The site on this target, an AbrB/MazE/SpoVT family DNA-binding domain-containing protein from Hyphomicrobiales, mixes two kinds of chemistry. Much of it is a helical surface where glutamates lie among leucine, valine, methionine and alanine side chains. A binder has to cover the nonpolar groups while leaving each carboxylate either a polar partner or access to water.

Target sequence: MMRIRSARPVLQAPSPRGFRTRAKFNIQVTDDLMICDCTLVEAPDGRVILYGPGREGNSLSVSPETRREIVEMALAAVEMKHAAAAI

The starting binder is an antibody Fv: VH: EVQLVQSGAEVKKPGESLKISCKGSGYSLTKEWIGWVRQMPGKGLEWMGDINLDNSKTTYSEKFKVQVTISADKSISTAYLQWSSLKASDTAMYYCARLFYNPLTKRRIFFYYWGQGTLVTVSS VL: DIVMTQTPLSLSVTPGQPASISCRSSQSIVDSYGKSYLHWYLQKPGQSPQLLIYKNSNQASGVPDRFSGSGSGTDFTLKISRVEAEDVGVYYCSQSFNDRPTFGQGTKVEIK

Backbone model:
């Protein structure tokens, strides 16, 4: 089962074109395979973009359904980390 | 840190009005949605409705839509639950909770952080 | 409203033994991508509810690995592989498939 690990928010001002990095995380694809250094970026129109590791725009290719799942899980992980810290 | 702090316990008589509050603080990556959940003494959980703190968009449970009003004050990050005329059957614990909102699907999905609860007792 | 039915309503467990709680919905809560909008909460004595599992099988932050969710369609199960004293409380399943959440009646878990 795929899991999100080490999710954390990024508190940065938007770029001049309005793009804002919102979160960084790793994707545990299987027990033996993890994709490190993934990023969520918010576009000016509010779309959420998933980037894989590195400077390349296409370092990570997933189906549209898998992309939606990864984005949701990463956002949930960041939101819940802040809530859990209140204990 | 996310925190939800609810107003204190209330003891009221039937027919009185009441407005209880839920003040949120902390950072959120998604739009902030606060839900209200009732727990009657010795009973389970019931969703009453929820509200977006930014634009006050509100959704009500069919059961509760004519019984309560849900509102918000964005400037102080506070959601409210209010009754115009309390009944003894309104005696319960009332929780507010943050809903996880997925901006891709625009759905409110689960309650990931809960306030401490506000006990409301309505008796003659 | 989608009715959520839990069984059993009460469960006494010897420490260290497994426990299993069933939840059934009155209609499918699975979307077109096969994702189940079924969540599990624990309310420990005197405390607010806390999220355990979201969307059937995803553990919430800080939840021990001994908690797992499974199922599909209308039938879902929460499993505790080895019950500990801190696991006592009332467990609720909940759905959010139609954006109008409903909860099961609760399952009270006690240590015997």
């Amino acid at each position: 089962m795929m899991r999100i690990r080490s999710a954390r928010p990024v508190l940065q001002a938007p770029s001049p074109r309005g793009f804002r990095t919102r979160a960084k995380f790793n994707i545990q694809v299987t027990d033996d395979l993890m994709i490190c250094d993934c990023t969520l970026v918010e576009a000016p129109d509010g779309r959420v973009i998933l980037y894989g590791p590195g400077r390349e725009g296409n370092s990570l290719s997933v189906s549209p359904e898998t992309r939606r799942e990864i984005v949701e899980m990463a956002l949930a992980a960041v939101e819940m980390k802040h809530a859990a810290a209140a204990i | 840190e996310v925190q939800l702090v609810q107003s204190g316990a209330e003891v009221k008589k039937p027919g009185e009005s009441l407005k209880i509050s839920c003040k949120g603080s902390g950072y959120s990556l998604t739009k902030e949605w606060i839900g209200w959940v009732r727990q009657m003494p010795g009973k389970g959980l019931e969703w009453m409705g929820d509200i977006n703190l930014d634009n006050s968009k509100t959704t009500y449970s069919e059961k509760f839509k004519v019984q309560v009003t849900i509102s918000a004050d964005k400037s102080i990050s506070t959601a409210y639950l209010q009754w115009s005329s309390l009944k003894a059957s309104d005696t319960a614990m009332y929780y507010c909770a943050r809903l996880f909102y997925n901006p891709l699907t625009k759905r409110r999905i689960f309650f990931y952080y809960w306030g401490q609860g506000t006990l409301v007792t309505v008796s003659s | 409203d989608i009715v959520m039915t839990q069984t059993p309503l009460s469960l006494s467990v010897t420490p260290g033994q497994p426990a299993s709680i069933s939840c059934r919905s009155s209609q499918s809560i699975v979307d077109s991508y096969g994702k189940s909008y079924l969540h599990w909460y624990l309310q420990k004595p005197g405390q607010s509810p806390q999220l355990l599992i979201y969307k059937n099988s995803n553990q919430a932050s800080g939840v021990p690995d001994r908690f797992s969710g499974s199922g599909s369609g209308t039938d879902f199960t929460l499993k505790i592989s080895r019950v500990e004293a801190e696991d006592v409380g009332v467990y609720y399943c909940s759905q959010s498939f139609n954006d109008r959440p409903t909860f099961g009646q609760g399952t009270k878990v006690e240590i015997k």

All structures and effects on binding described here come from computer modelling, not from measurement. Residues are numbered sequentially along each chain rather than by an antibody scheme. Binder residues carry VH or VL, and those without a chain label belong to the target. Each design is made from, and compared with, the best one so far, called the working design.

## Design 1: VH positions 27 and 110

VH Y27V + F110N is predicted to be very harmful. In the starting design, VH Tyr27 of CDR-H1 lies against Pro9 and Leu11 and hydrogen-bonds to Arg22, while VH Phe110 of CDR-H3 covers Met80. The variant cannot be placed reliably, so its contacts are unknown. Losing both rings probably removes useful packing, but their contributions cannot be separated.

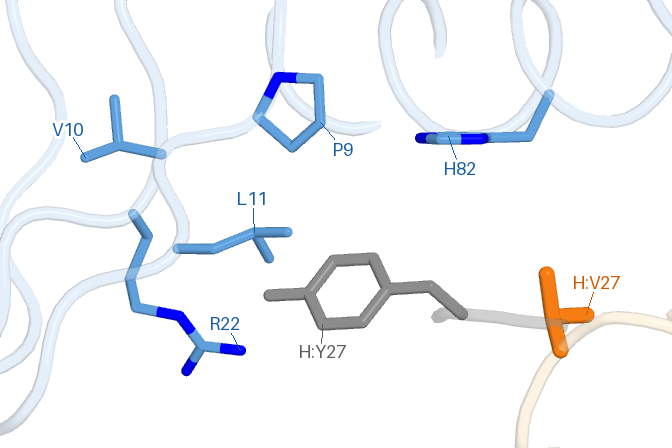
VH Y27V is laid onto the earlier pose near Pro9, Leu11 and Arg22, with the old side chain gray, the new one orange and target residues blue. In every panel, a dashed line is a polar contact in that particular model; only those that persist from model to model count as bonds in the text.

## Design 2: VH positions 29 and 112

The predicted effect of VH L29D + Y112R is strongly negative. VH Leu29 normally nestles among Arg22, Leu75 and Val78, with a backbone hydrogen bond to Glu79. VH Tyr112 hydrogen-bonds to that glutamate and also touches Met80. No dependable pose emerges, although placing charges against partly nonpolar surfaces is a plausible cost.

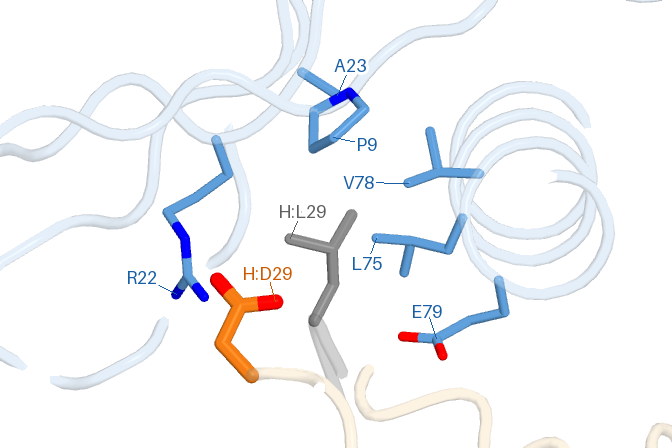
VH L29D is overlaid on the earlier pose beside Arg22, Leu75, Val78 and Glu79.

## Design 3: VL position 54

VL Y54R alone is predicted to be highly deleterious. The original tyrosine is a framework residue, yet it rests on Met80. The variant's binding geometry is uncertain, but a flexible, charged arginine is likely a poor substitute for a ring against methionine. The starting Fv remains the working design.

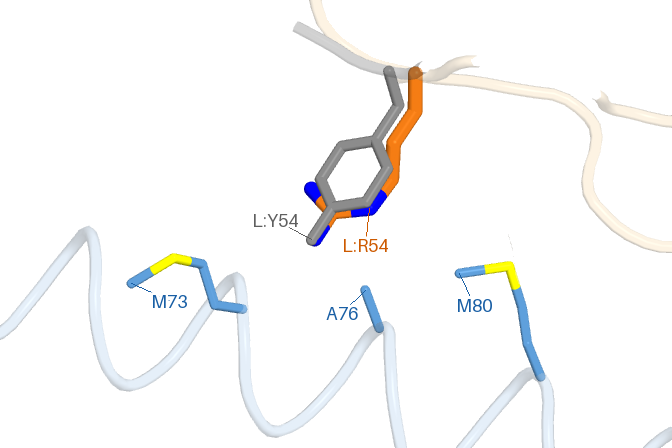
VL Y54R is shown with Met73, Ala76 and Met80.

## Design 4: VH position 112 and VL position 61

VH Y112F + VL S61Y is predicted to be beneficial and becomes the working design. Without its hydroxyl, VH Phe112 gives up the hydrogen bond to Glu79, but it stays against Glu79 and Met80 and adds Ala83. In CDR-L2, VL Tyr61 extends beyond the serine's Met80 contact to Lys81 and Ala84.

Nearby, VH Arg98 forms a salt bridge with Glu79, and Arg22 trades its hydrogen bond with VH Tyr27 for one with the VH Leu29 backbone. Broader coverage of the helix may explain the gain, though this design isolates neither substitution.

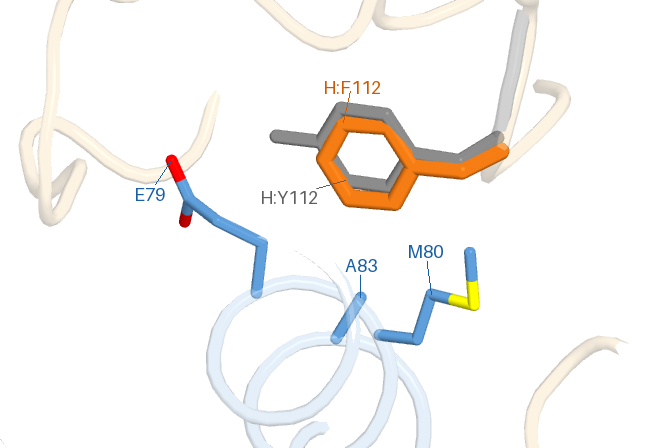
VH Y112F appears beside Glu79, Met80 and Ala83.

## Design 5: VH position 28 and VL position 54

With VH S28Y + VL Y54R, the Fv is expected to be a much weaker binder. VH Tyr28 makes a backbone hydrogen bond to Arg22 in place of the serine's bond to Glu79. VL Arg54 keeps the tyrosine's contact with Ala76 but leaves Met80. VH Thr30 also loses its bond to Glu79, and VH Phe110 and VL Ala60 come off Met80, suggesting damage around both of these target residues.

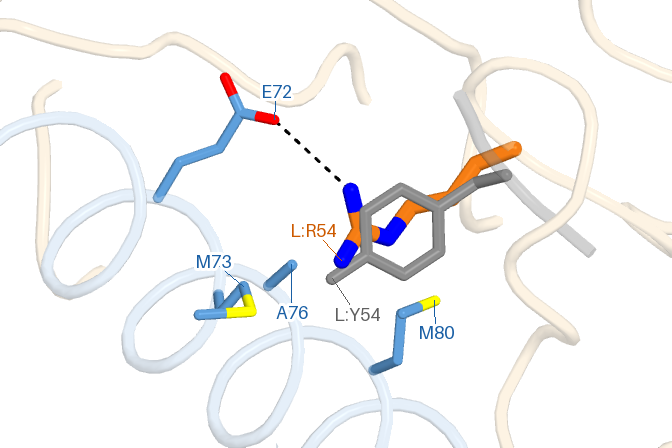
VL Y54R is drawn with Glu72, Met73, Ala76 and Met80.

## Design 6: VH position 29 and VL position 61

VH L29F + VL Y61S is predicted to be harmful. VH Phe29 reaches Pro9, but lacks the leucine's backbone hydrogen bond to Arg22 and its packing against Glu79. Restoring VL Ser61 gives up Lys81 and Ala84. The cost could come from an oversized ring in CDR-H1, reduced coverage by CDR-L2, or both.

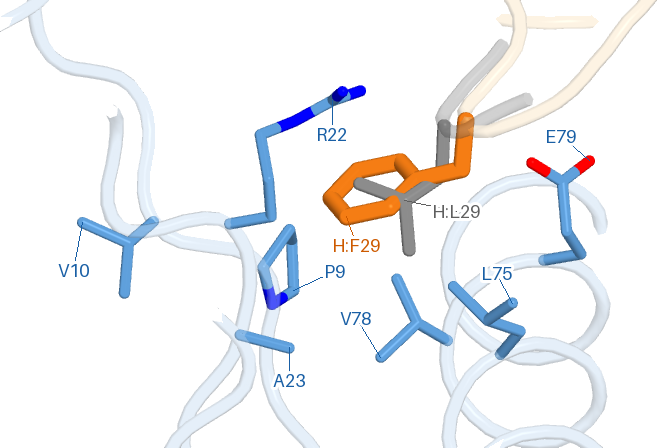
VH L29F sits among Pro9, Arg22, Leu75, Val78 and Glu79.

## Design 7: VH positions 27 and 113

For VH Y27W + Y113D, the predicted effect is sharply negative. VH Trp27 retains the tyrosine's contact with His82 but not Leu11, and VH Asp113 still meets Ala83. CDR-H1 loses hydrogen bonds from VH Ser28 to Glu79 and from the VH Leu29 backbone to Arg22, while VH Glu32 comes close to Glu79. A disturbed loop and unfavorably placed negative charge may both contribute.

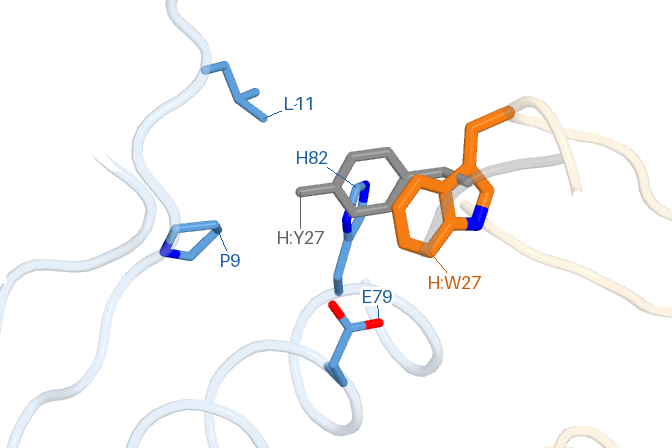
VH Y27W is shown with Pro9, Leu11, Glu79 and His82.

## Design 8: VH position 29

VH L29I is predicted to be helpful and is carried forward. Isoleucine touches Arg22, Leu75, Val78 and Glu79 just as leucine does, and keeps the backbone hydrogen bond to Arg22. Its backbone bond to Glu79 disappears, as does the bond from VH Thr30, while VL Tyr33 picks up Glu65. These contacts do not clearly explain the gain. Branching nearer the backbone may simply fit this nonpolar patch better.

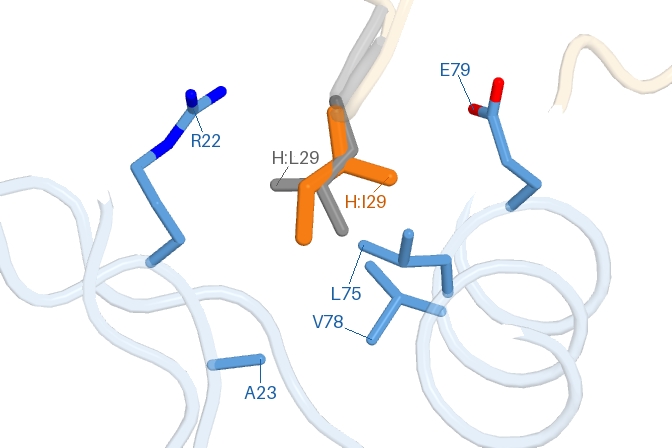
VH L29I appears among Arg22, Leu75, Val78 and Glu79.

## Design 9: VH position 28

The VH S28W variant is expected to be a weaker binder. Serine hydrogen-bonds to Glu79, whereas tryptophan only grazes Glu79 and Arg22. VH Ile29 and VH Thr30 gain hydrogen bonds to the glutamate, but the isoleucine loses Leu75. The large ring apparently rearranges the loop's contacts while offering little packing of its own.

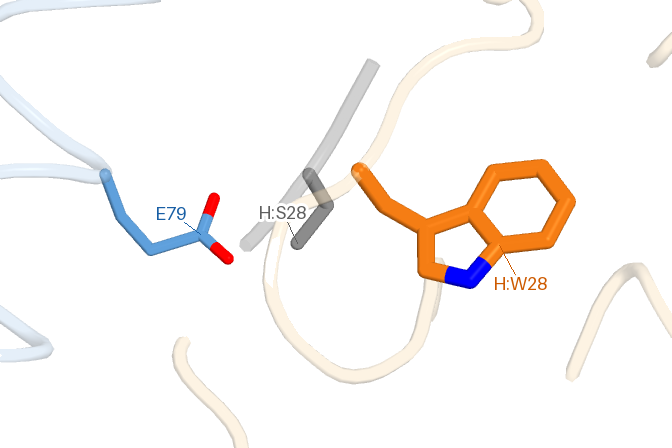
VH S28W is drawn next to Glu79.

## Design 10: VH position 113

VH Y113R, at the end of CDR-H3, is predicted to be strongly deleterious. Either side chain touches Ala83, but with arginine, VH Phe112 loses Ala83, VH Gln3 loses Ala86, and the salt bridge from VL Asp65 to Arg3 breaks. Alanine offers a charge no partner, and the tyrosine ring may also support neighboring binder residues.

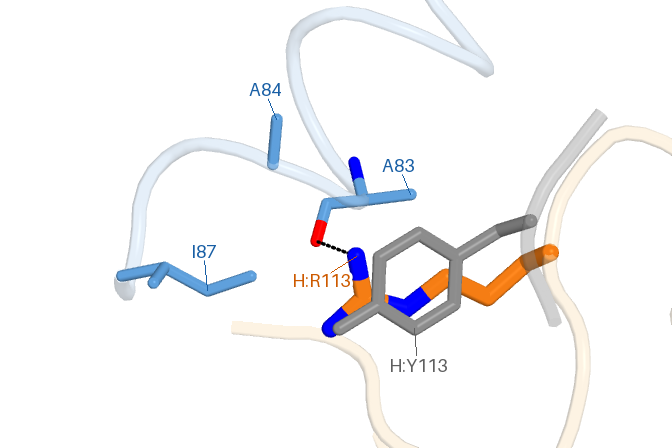
VH Y113R is shown near Ala83, Ala84 and Ile87.

## Design 11: VH positions 104 and 109

The predicted effect of VH L104W + I109L, both in CDR-H3, is negative. VH Trp104 keeps the leucine's contacts with Arg68 and Val71 and adds Val48. VH residue 109 only brushes Glu72 in either form. Apart from VH Gln3 leaving Ala86, the contacts offer little explanation, and touching more of the target does not guarantee a better prediction.

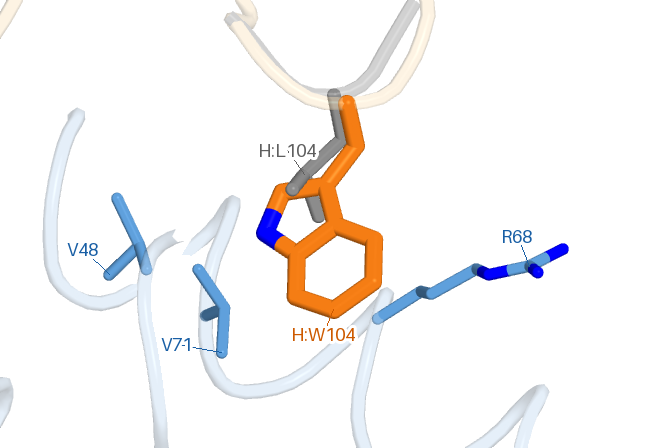
VH L104W appears with Val48, Arg68 and Val71.

## Design 12: VH position 102 and VL position 61

VH N102S + VL Y61S is predicted to be deleterious. In CDR-H3, VH Ser102 preserves the asparagine's hydrogen bond and packing with Glu72, and VH Thr105 adds a bond to it. VL Ser61 again falls short of Lys81 and Ala84, and VH Phe112 again loses Ala83. The resemblance to design 6 points toward the missing tyrosine, although both designs include another substitution.

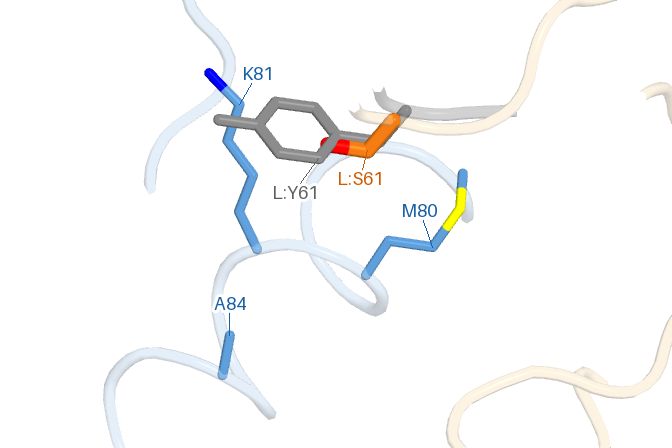
VL Y61S is drawn beside Met80, Lys81 and Ala84.

## Design 13: VL position 33

VL Y33E is predicted to be neutral, and the working design keeps its tyrosine. That CDR-L1 ring lies against Glu65 and Arg68. Glutamate instead forms a salt bridge with Arg68 but sits close to the like charge of Glu65, so attraction and repulsion may roughly cancel.

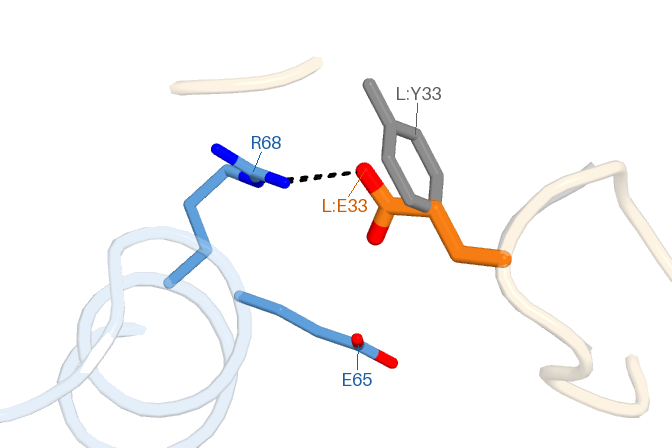
VL Y33E is shown with Glu65 and Arg68.

## Design 14: VL positions 33 and 61

VL Y33W + Y61E is expected to give a far weaker binder. VL Trp33 meets Glu65 and Arg68 as the tyrosine does. VL Glu61 still touches Met80 and Lys81, but loses Ala84 and forms no salt bridge with the lysine. VL Leu51 also comes off Met80. An unpaired carboxylate on this largely nonpolar patch is a plausible cost, though the tryptophan may contribute.

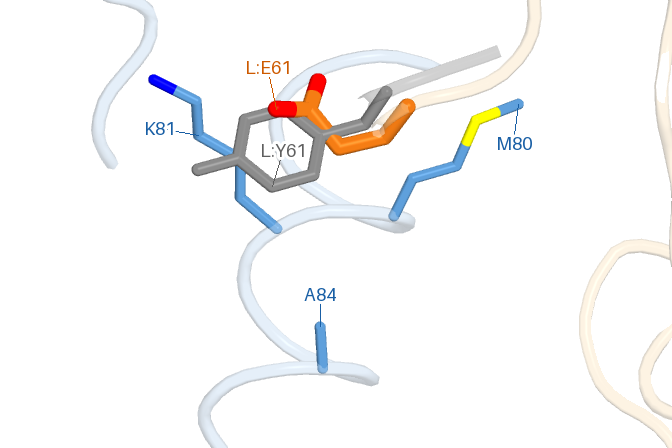
VL Y61E appears beside Met80, Lys81 and Ala84.

## Design 15: VH position 27

On its own, VH Y27V is predicted to be very harmful. Tyrosine rests against His82, whereas valine scarcely reaches His82 or Ala86. The hydrogen bonds from VH Ser28 to Glu79 and from the VH Ile29 backbone to Arg22 also vanish. This suggests that the tyrosine helps position CDR-H1 as well as touching the target.

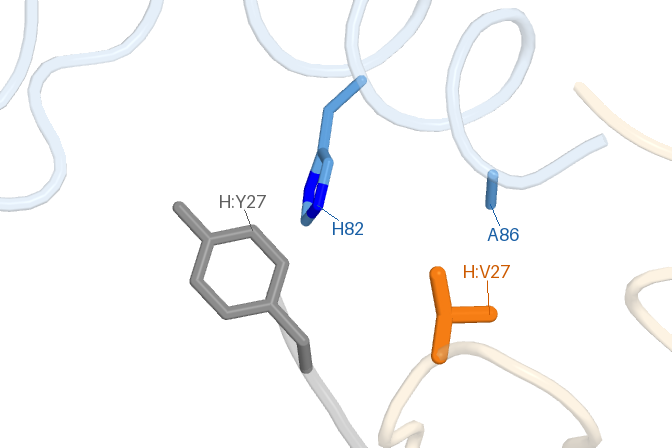
VH Y27V is shown near His82 and Ala86, with the old binder laid onto the new pose.

## Design 16: VH positions 27 and 98

VH Y27F + R98H has a strongly negative predicted effect. VH Phe27 keeps His82 and adds Leu11. At the base of CDR-H3, VH His98 makes no stable target contact in place of the arginine's salt bridge to Glu79, and VL Asp65 parts from Arg3. The contacts do not settle whether the missing hydroxyl, the histidine's fit or something else accounts for so large a drop.

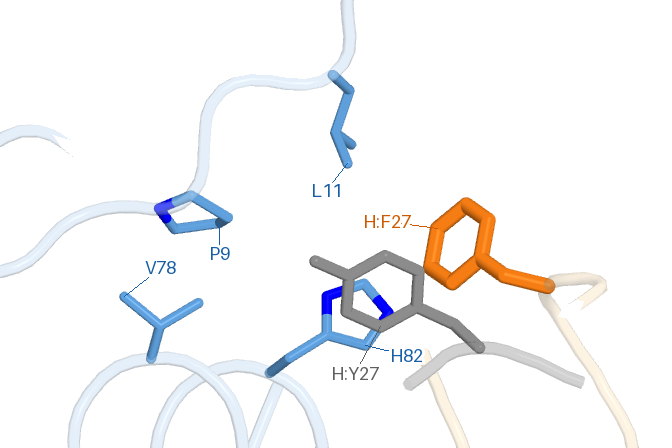
VH Y27F is drawn with Pro9, Leu11, Val78 and His82.

## Design 17: VH positions 98 and 104

VH R98K + L104N is predicted to be beneficial, and both substitutions are kept. VH Asn104 exchanges the leucine's packing on Arg68 and Val71 for a hydrogen bond to the backbone of Val48, in a target strand. VH Lys98 has no lasting target contact, so the salt bridge to Glu79 appears dispensable here.

The VH Ile29 backbone regains its bond to Glu79, and VL Lys55 replaces VL Lys35 as the salt-bridge partner of Glu69, while VH Phe110 and VL Leu51 leave Met80. An amide pairs well with exposed backbone and may supply the gain, but neither substitution is tested alone.

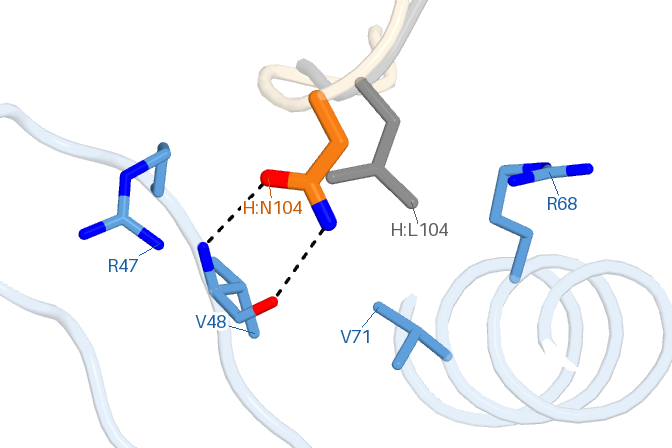
VH L104N appears with Arg47, Val48, Arg68 and Val71.

## What the target wants from a binder

Design 17 is the best overall and is expected to be a much stronger binder than the start, with a confidently modelled interface. It carries VH L29I + R98K + L104N + Y112F and VL S61Y.

Final sequences: VH: EVQLVQSGAEVKKPGESLKISCKGSGYSITKEWIGWVRQMPGKGLEWMGDINLDNSKTTYSEKFKVQVTISADKSISTAYLQWSSLKASDTAMYYCAKLFYNPNTKRRIFFFYWGQGTLVTVSS VL: DIVMTQTPLSLSVTPGQPASISCRSSQSIVDSYGKSYLHWYLQKPGQSPQLLIYKNSNQAYGVPDRFSGSGSGTDFTLKISRVEAEDVGVYYCSQSFNDRPTFGQGTKVEIK

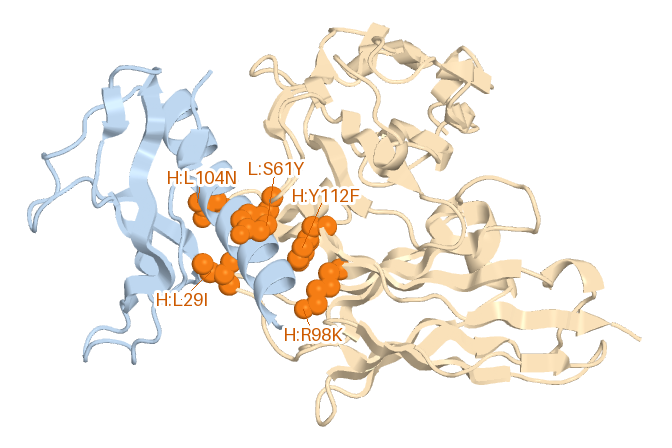
The final complex is shown with the target pale blue, the binder pale orange and the side chains that differ from the start as orange spheres.

The predictions favor aromatic cover along the target helix. VH Phe100, which is never varied, spans Glu72 to Glu79, while VH Phe112, VH Tyr113, VL Tyr54 and VL Tyr61 cover the patch from Met80 to Ala84. In CDR-H1, they favor VH Tyr27 against His82, small polar VH Ser28 at Glu79, and branched aliphatic VH Ile29 against Leu75 and Val78. Single substitutions support the choices at VH 27, 28, 29 and 113 and at VL 54, whereas the evidence for VH Phe112 and VL Tyr61 comes from pairs.

Toward the other end of the site, the favored design uses polar partners: VH Asn102 for Glu72, VL Lys55 for Glu69 and Glu72, and VH Asn104 for the Val48 backbone, the last introduced together with VH Lys98. VL position 33 accepts either tyrosine or glutamate.

The predictions argue against shrinking VH Tyr27 to valine, putting bulky rings into VH positions 28 and, less certainly, 29 and 104, or replacing the aromatics around Met80 and Ala83 with charged residues. Despite the target's many glutamates, even arginine is predicted to be harmful on that patch.